Client: What is the target, and where does the binder sit?

Consultant: The target is TsaE, a tRNA threonylcarbamoyladenosine biosynthesis protein from Planctomycetota. The site is a largely hydrophobic groove formed by the edge of a sheet and the helices flanking it. All structures and binding changes here are computed predictions, not experimental observations.

Client: Here is the target sequence: MNELTIDAVDLPRLTGLAEALVQTMPRQLVIGMVGTLGAGKTTMTQQIAAALGLDPAEVTSPTFNLLSSYRGAQRGQSIELHHLDAYRLADEDEFLELGVEELFEAENSWVIIEWADRVAAVMPPATLWIELDLHSGAMGDGSTEPDAPARLVTMRTDDFDLGQALDELQA

And the starting minibinder, of 72 residues: SRNQFFLNFAKQLAARVAEQDGLEVGEIRPRRFSDDGDVYLILNLVEDRAVAVAVVRQEGPNRLRLRILPPQ

A model of the two together, with the target as the first chain:
């Protein structure tokens, strides 16, 4: 599991993060959103939707259906966005009954699952895990910033070789 | 390759940060300035100025930390 930690992400930087993800990530992607209430999971989902050309106000947690699907654009090409919220699911079986496994394998498809830690056992191995944490200790003891609340954003996946990526940056 | 996604992501994030801070986005160049292994993402500005917008540090074999630097 490779890990990238991004310090000091406030709301404007969260928008930039979502735009960078949409610009660079593959056209088939499963995102597991993790974090406490108020950490910004829904806001991040809405910013990703906006970067895909959707109206972020139309992208809300799917209360009744548990799954909402949209059509957007990534890098000028049509893409499906599937948004799920696992908060109210009783178990992994209820999640699988939504037909999510076909969505995980679909081409030109992004799947974003909020509260994805509740269904971690059935998430694909190639999931991009995004954890949002409001803890200001993200700066550690090396710097103290008294400003507005910031987030620590942690991205985890098996699809990144971060050691080699850093060496390539310096070549 | 999987490394391509991270490299492109880091550069795009740095570009978005620079735009939010009112900087003109030019070429983003990684540069190592210290023996501790820090790599700075440096944006060239107009008039041959250079500004670091982020720093990347390897914290383990499979762990990186990216810190977005405050505007200068």
């Amino acid at each position: 599991m490779n890990e990238l930690t991004i310090d000091a992400v406030d709301l404007p930087r969260l928008t930039g993060l979502a735009e960078a993800l949409v610009q660079t990530m593959p056209r088939q992607l499963v995102i597991g959103m993790v974090g406490t209430l108020g950490a910004g999971k829904t806001t991040m989902t809405q910013q990703i939707a906006a970067a895909l050309g959707l109206d972020p106000a139309e992208v809300t947690s799917p209360t009744f259906n548990l799954l909402s699907s949209y059509r957007g654009a990534q890098r000028g090409q049509s893409i499906e966005l599937h948004h799920l919220d696992a908060y109210r699911l009783a178990d992994e079986d209820e999640f699988l009954e939504l037909g999510v496994e076909e969505l995980f394998e679909a081409e030109n498809s992004w799947v974003i699952i909020e509260w994805a830690d509740r269904v971690a056992a059935v998430m694909p191995p190639a999931t991009l895990w995004i954890e949002l944490d409001l803890h200001s200790g993200a700066m550690g003891d090396g710097s103290t910033e008294p400003d507005a609340p910031a987030r620590l954003v942690t991205m985890r996946t098996d699809d990144f070789d971060l050691g080699q990526a850093l060496d390539e940056l310096q070549a | 390759s999987r490394n391509q996604f991270f490299l492109n992501f880091a550069k795009q994030l740095a570009a978005r940060v620079a735009e939010q801070d009112g900087l003109e986005v030019g070429e983003i160049r990684p540069r190592r300035f210290s023996d501790d292994g820090d790599v700075y993402l440096i944006l060239n500005l107009v008039e041959d100025r250079a500004v670091a917008v982020a720093v990347v540090r390897q914290e383990g074999p499979n762990r990186l930390r990216l810190r977005i630097l405050p505007p200068q």

How do they fit together?

Consultant: The binder's first helix lies in the groove, while its fourth strand forms backbone hydrogen bonds with target E3, T5 and D7. Each design is built on and compared with the reference, meaning the best so far, initially this starting sequence.

Client: What happens with F6L in the helix and R67N in the fourth strand?

Consultant: Predicted binding is far weaker. Binder F6 rests against target L4, L162 and A165, and binder R67 against target D7. Both replacements are shorter and may fall short of these partners, but the design cannot be placed reliably, so its new contacts are unknown.

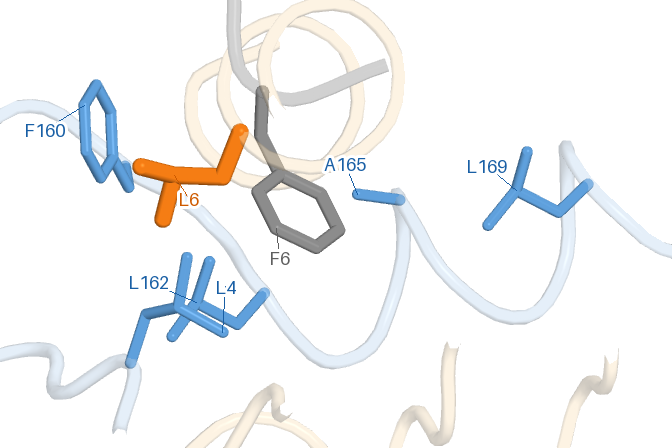
F6L is overlaid on the reference pose, with the old side chain gray, the new one orange, and target residues including L4, L162 and A165 blue. Here and below, any dashes link polar atoms that lie close in one sampled model; a bond that most other predictions lack is treated as absent in the text.

Client: And F6L with I68Y?

Consultant: That ranks far worse, with no dependable binding position. Binder I68, on the fourth strand, normally touches target I6 and R13. A bulky tyrosine might crowd them, though losing the ring at binder position 6 could equally be responsible.

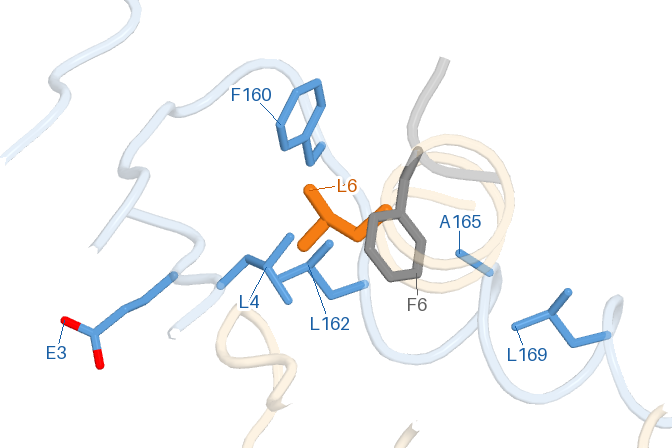
F6L is superimposed on the reference pose near target L4, F160 and L162.

Client: What about L13K and V17L, further along the helix?

Consultant: Computed binding goes down sharply, and the docking becomes uncertain. Binder L13 meets target I6 and L17, while binder V17 meets target R13. Putting a charged lysine against hydrophobic residues is a plausible cause.

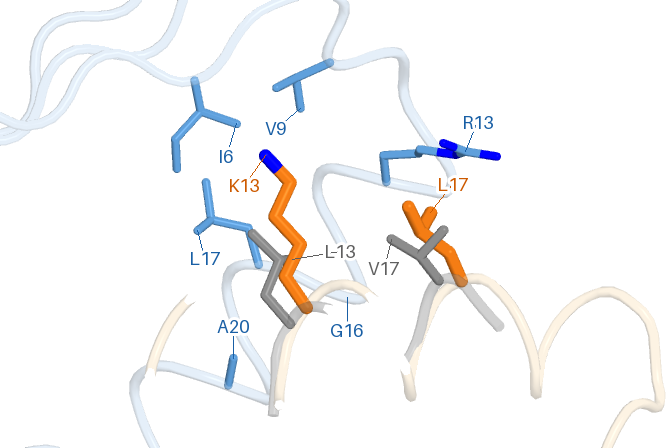
L13K and V17L are laid onto the reference pose beside target I6, R13 and L17.

Client: How do F9D and R16G fare?

Consultant: They rank far lower. Binder F9 fills a pocket lined by target L4, I6, L17, A20, L21 and M155, and binder R16 forms a salt bridge with target E19. No trustworthy complex emerges, but aspartate would be costly to bury, and glycine tends to destabilize helices.

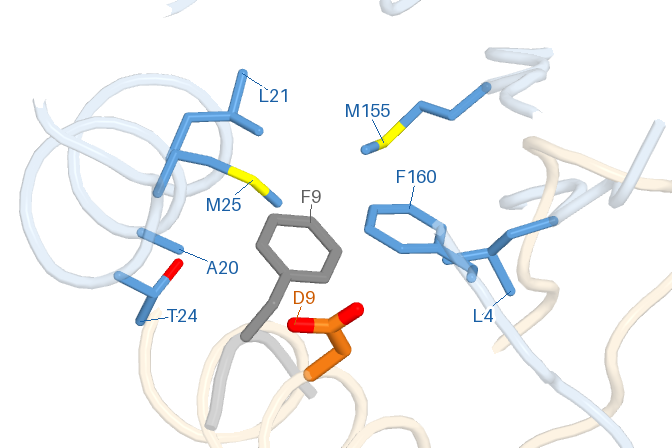
F9D is overlaid on the reference pose among target L4, A20, L21 and M155.

Client: Suppose the substitutions are F6Q and F9M?

Consultant: Predicted binding is much weaker, and the binder's placement is unresolved. Both rings leave the groove, where they share target L4 as a neighbor. Polar glutamine may suit that surface poorly, and methionine may fill the pocket less fully, but their effects cannot be separated.

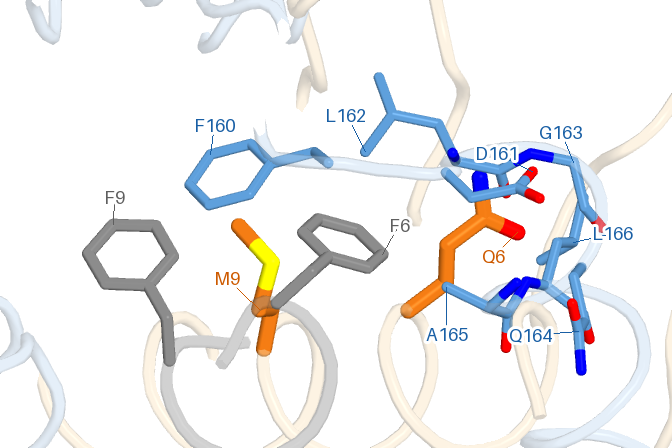
F9M and F6Q are set on the reference pose near target F160, L162 and A165.

Client: What about V39S and R63Y in the binder's sheet?

Consultant: The pair is predicted to be very harmful. Binder V39 leans on target L166, a hydrophobic contact that serine would probably make poorly. Binder R63 only grazes target E3, and without a reliable new arrangement, the tyrosine's role is unclear.

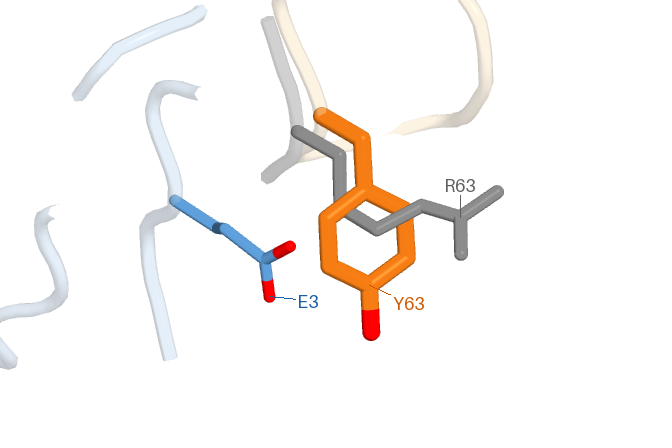
R63Y is shown beside target E3.

Client: And N3R with I68V?

Consultant: This design ranks far lower and has no well-defined position on the target. Binder N3, early in the helix, hydrogen-bonds to target Q164, and arginine may be too long to do likewise. Valine also offers target I6 and R13 less surface than binder I68 does.

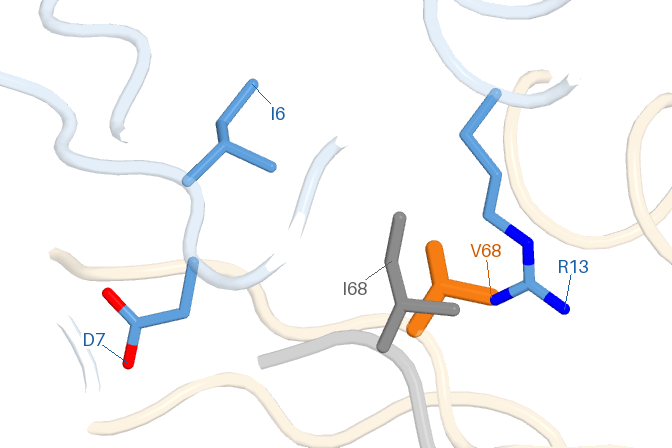
I68V is superimposed on the reference pose near target I6, D7 and R13.

Client: What does F6L do alongside L64I in the fourth strand?

Consultant: Computed binding goes down. Binder L6 keeps target L4 and A165 but loses L162. Binder I64 preserves the strand pairing and its contact with target L162, while trading target L166 for L4. Poorer coverage of the target helix bearing L162 and L166 may explain the drop.

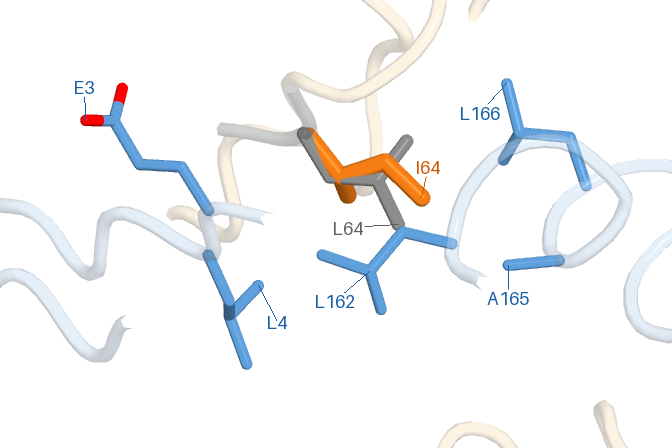
L64I is shown among target L4, L162 and L166.

Client: How about F5L and Q12R, both in the helix?

Consultant: They rank far worse. Binder F5 lies against target P26, and binder Q12 against target A20, Q23 and T24. Leucine may cover the proline less well, or arginine may crowd the target helix, but the modelled complex is too uncertain to tell.

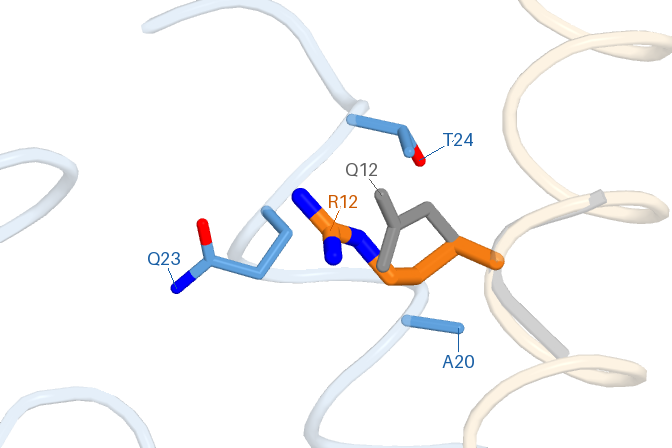
Q12R appears opposite target A20, Q23 and T24.

Client: And L13V with Q58L?

Consultant: Predicted binding is far weaker, with no credible docking. Valine is shorter and less suited to helices, so it may lose binder L13's hold on target I6 and L17. Binder Q58, on the third strand, touches target L166, which gives no obvious reason to disfavor leucine.

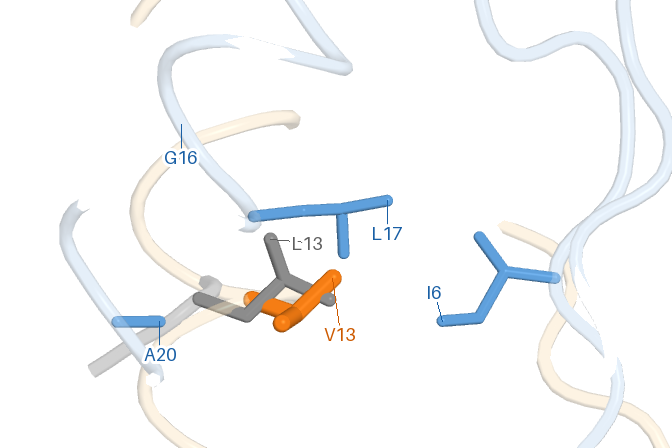
L13V is shown facing target I6, L17 and A20.

Client: What comes of R16I and L64W?

Consultant: This design ranks better and becomes the reference. Binder I16 gives up the salt bridge to target E19, but still touches target G16 and E19 and adds A20. Binder W64 keeps the strand pairing and covers target G163 as well as L162 and L166. Broader nonpolar packing may be the benefit, though neither substitution can take sole credit. Elsewhere, binder Y40 gains contact with target L166, while binder F9 loses target L4.

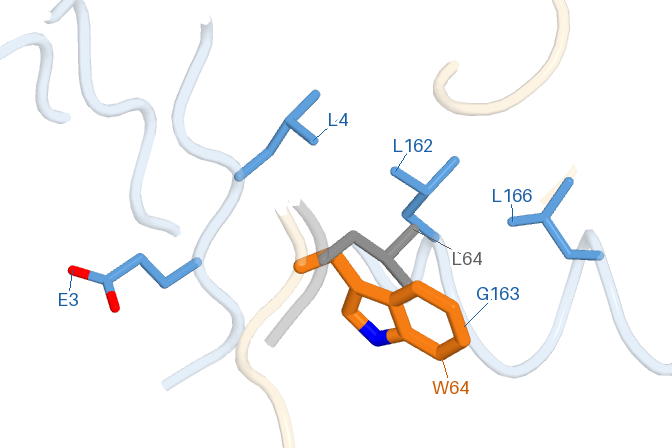
L64W is shown against target L162, G163 and L166.

Client: From there, what about F5L and L7A?

Consultant: Computed binding goes down steeply, leaving the new contacts undetermined. In the reference helix, binder F5 touches target P26 and binder L7 touches target L169. Shrinking both probably removes useful hydrophobic surface.

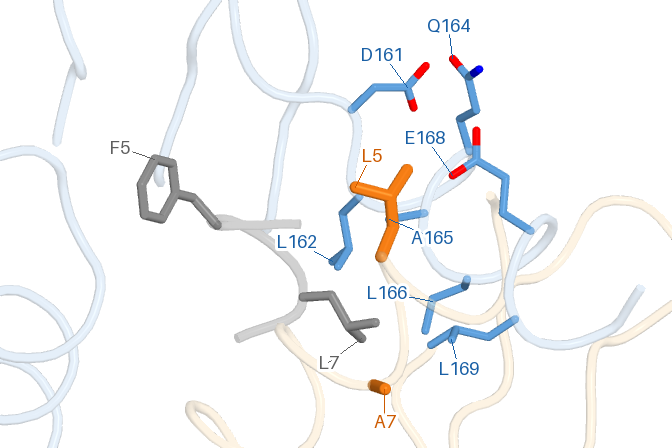
F5L and L7A are overlaid on the reference pose near target A165, L166 and L169.

Client: And F6M with Q12S?

Consultant: Predicted binding is far stronger, and both substitutions carry forward. Binder M6 retains the ring's contacts with target M155, F160 and L162 and also reaches L4. A flexible, nonpolar chain may fit where branched leucine and polar glutamine do not, although each comes with another substitution. The smaller binder S12 loses target T24 but keeps the A20 contact and a hydrogen bond to Q23. Binder L7 also gains target L162, A165 and L166, suggesting a snugger helix, even as binder D21 loses its salt bridge to target R13.

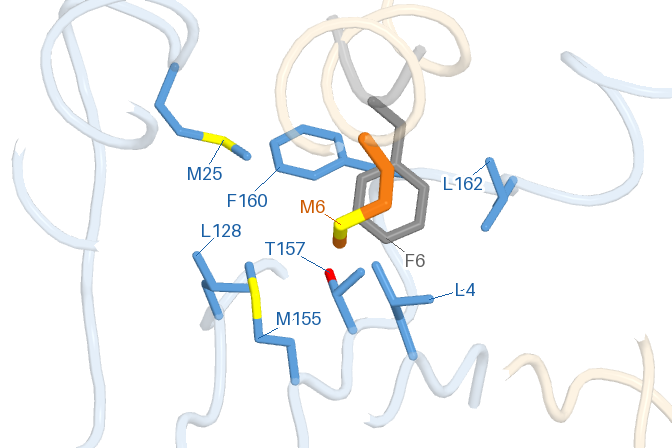
F6M is shown among target L4, M155, F160 and L162.

Client: How do F5I and V17L compare?

Consultant: They rank higher, giving a new reference. Binder I5 touches target M25, P26 and F160 just as phenylalanine does, and binder L17 still meets target R13, so these contacts alone do not explain the gain. Small shifts elsewhere may contribute: binder L13 reaches target A20, and binder Y40 hydrogen-bonds to the backbone of target L166.

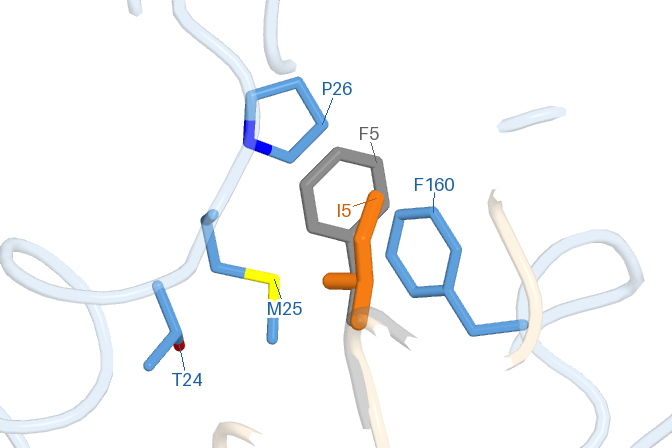
F5I appears beside target M25, P26 and F160.

Client: What about L17G and Q20R, late in the helix?

Consultant: Predicted binding is weaker. Binder G17 has no side chain to lay against target R13. Binder R20 merely brushes target P12 and R13, losing glutamine's hydrogen bond to the P12 backbone. This end of the helix seems less well anchored.

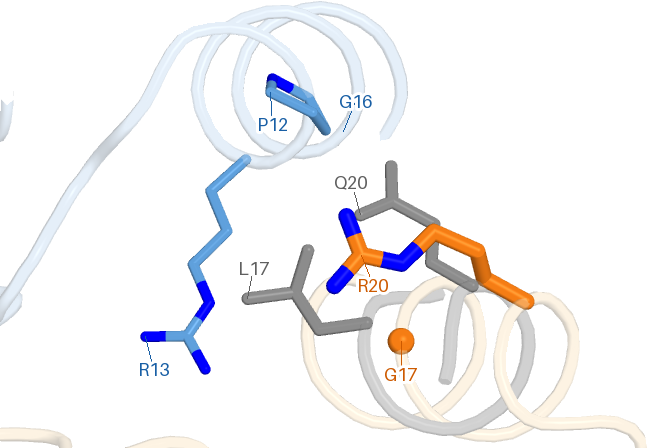
Q20R and L17G are shown near target P12, R13 and G16.

Client: And R65E with I68V on the fourth strand?

Consultant: That is predicted to be harmful. Binder R65 forms a salt bridge with target D7, whereas E65 puts a negative charge beside it, probably causing repulsion. Binder V68 loses steady contact with target R13. Target D7 also loses its backbone hydrogen bond with binder L66 and its salt bridge with binder R67.

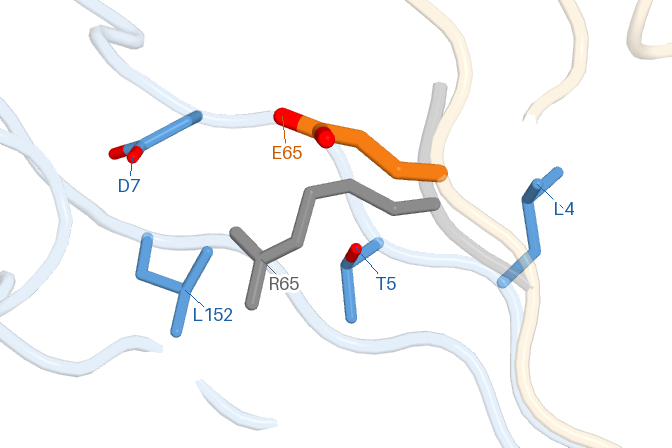
R65E is shown next to target T5 and D7.

Client: What do R2N and N3Q do at the start of the helix?

Consultant: The design ranks far worse. Binder N2 still touches target F160 but lacks arginine's salt bridge to target D159. Binder Q3 loses asparagine's hydrogen bond to the backbone of target D161 and only skims the surface. Charge and side-chain length may both matter against this target loop.

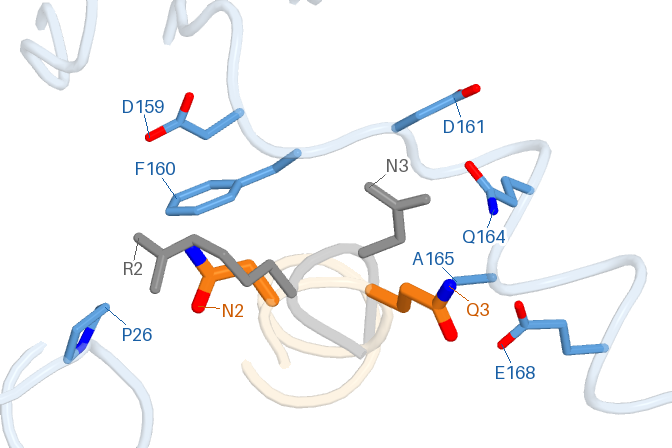
N3Q and R2N are shown near target D159, F160, D161 and Q164.

Client: Which design is best overall?

Consultant: The one carrying F5I, F6M, Q12S, R16I, V17L and L64W. It ranks far better than the start, and its interface is predicted with confidence. Its sequence is: SRNQIMLNFAKSLAAILAEQDGLEVGEIRPRRFSDDGDVYLILNLVEDRAVAVAVVRQEGPNRWRLRILPPQ

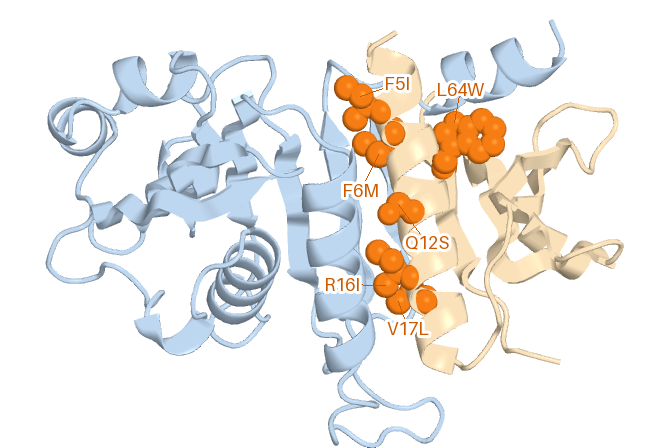
The final complex shows the target in pale blue and the binder in pale orange, with side chains that differ from the start as orange spheres.

Client: So what does this target want from a binder?

Consultant: The predictions favor a helix with a hydrophobic face: aromatic F9 in the pocket, flexible M6 beside it, and aliphatic I5, L7, L13, I16 and L17 around them, with small, polar S12 at the rim. At the helix ends, they favor binder R2 for its positive charge, and N3 and Q20 for hydrogen bonds to the target backbone. On the binder's pairing strand, they favor bulky W64, positive R65 and R67 near target D7, and isoleucine's reach at position 68.

They disfavor charged or polar residues in the groove, shrunken hydrophobic anchors, glycine in the helix, leucine at binder positions 5 and 6, and negative charge beside target D7. Since the substitutions all come in pairs, each single-position preference remains an inference.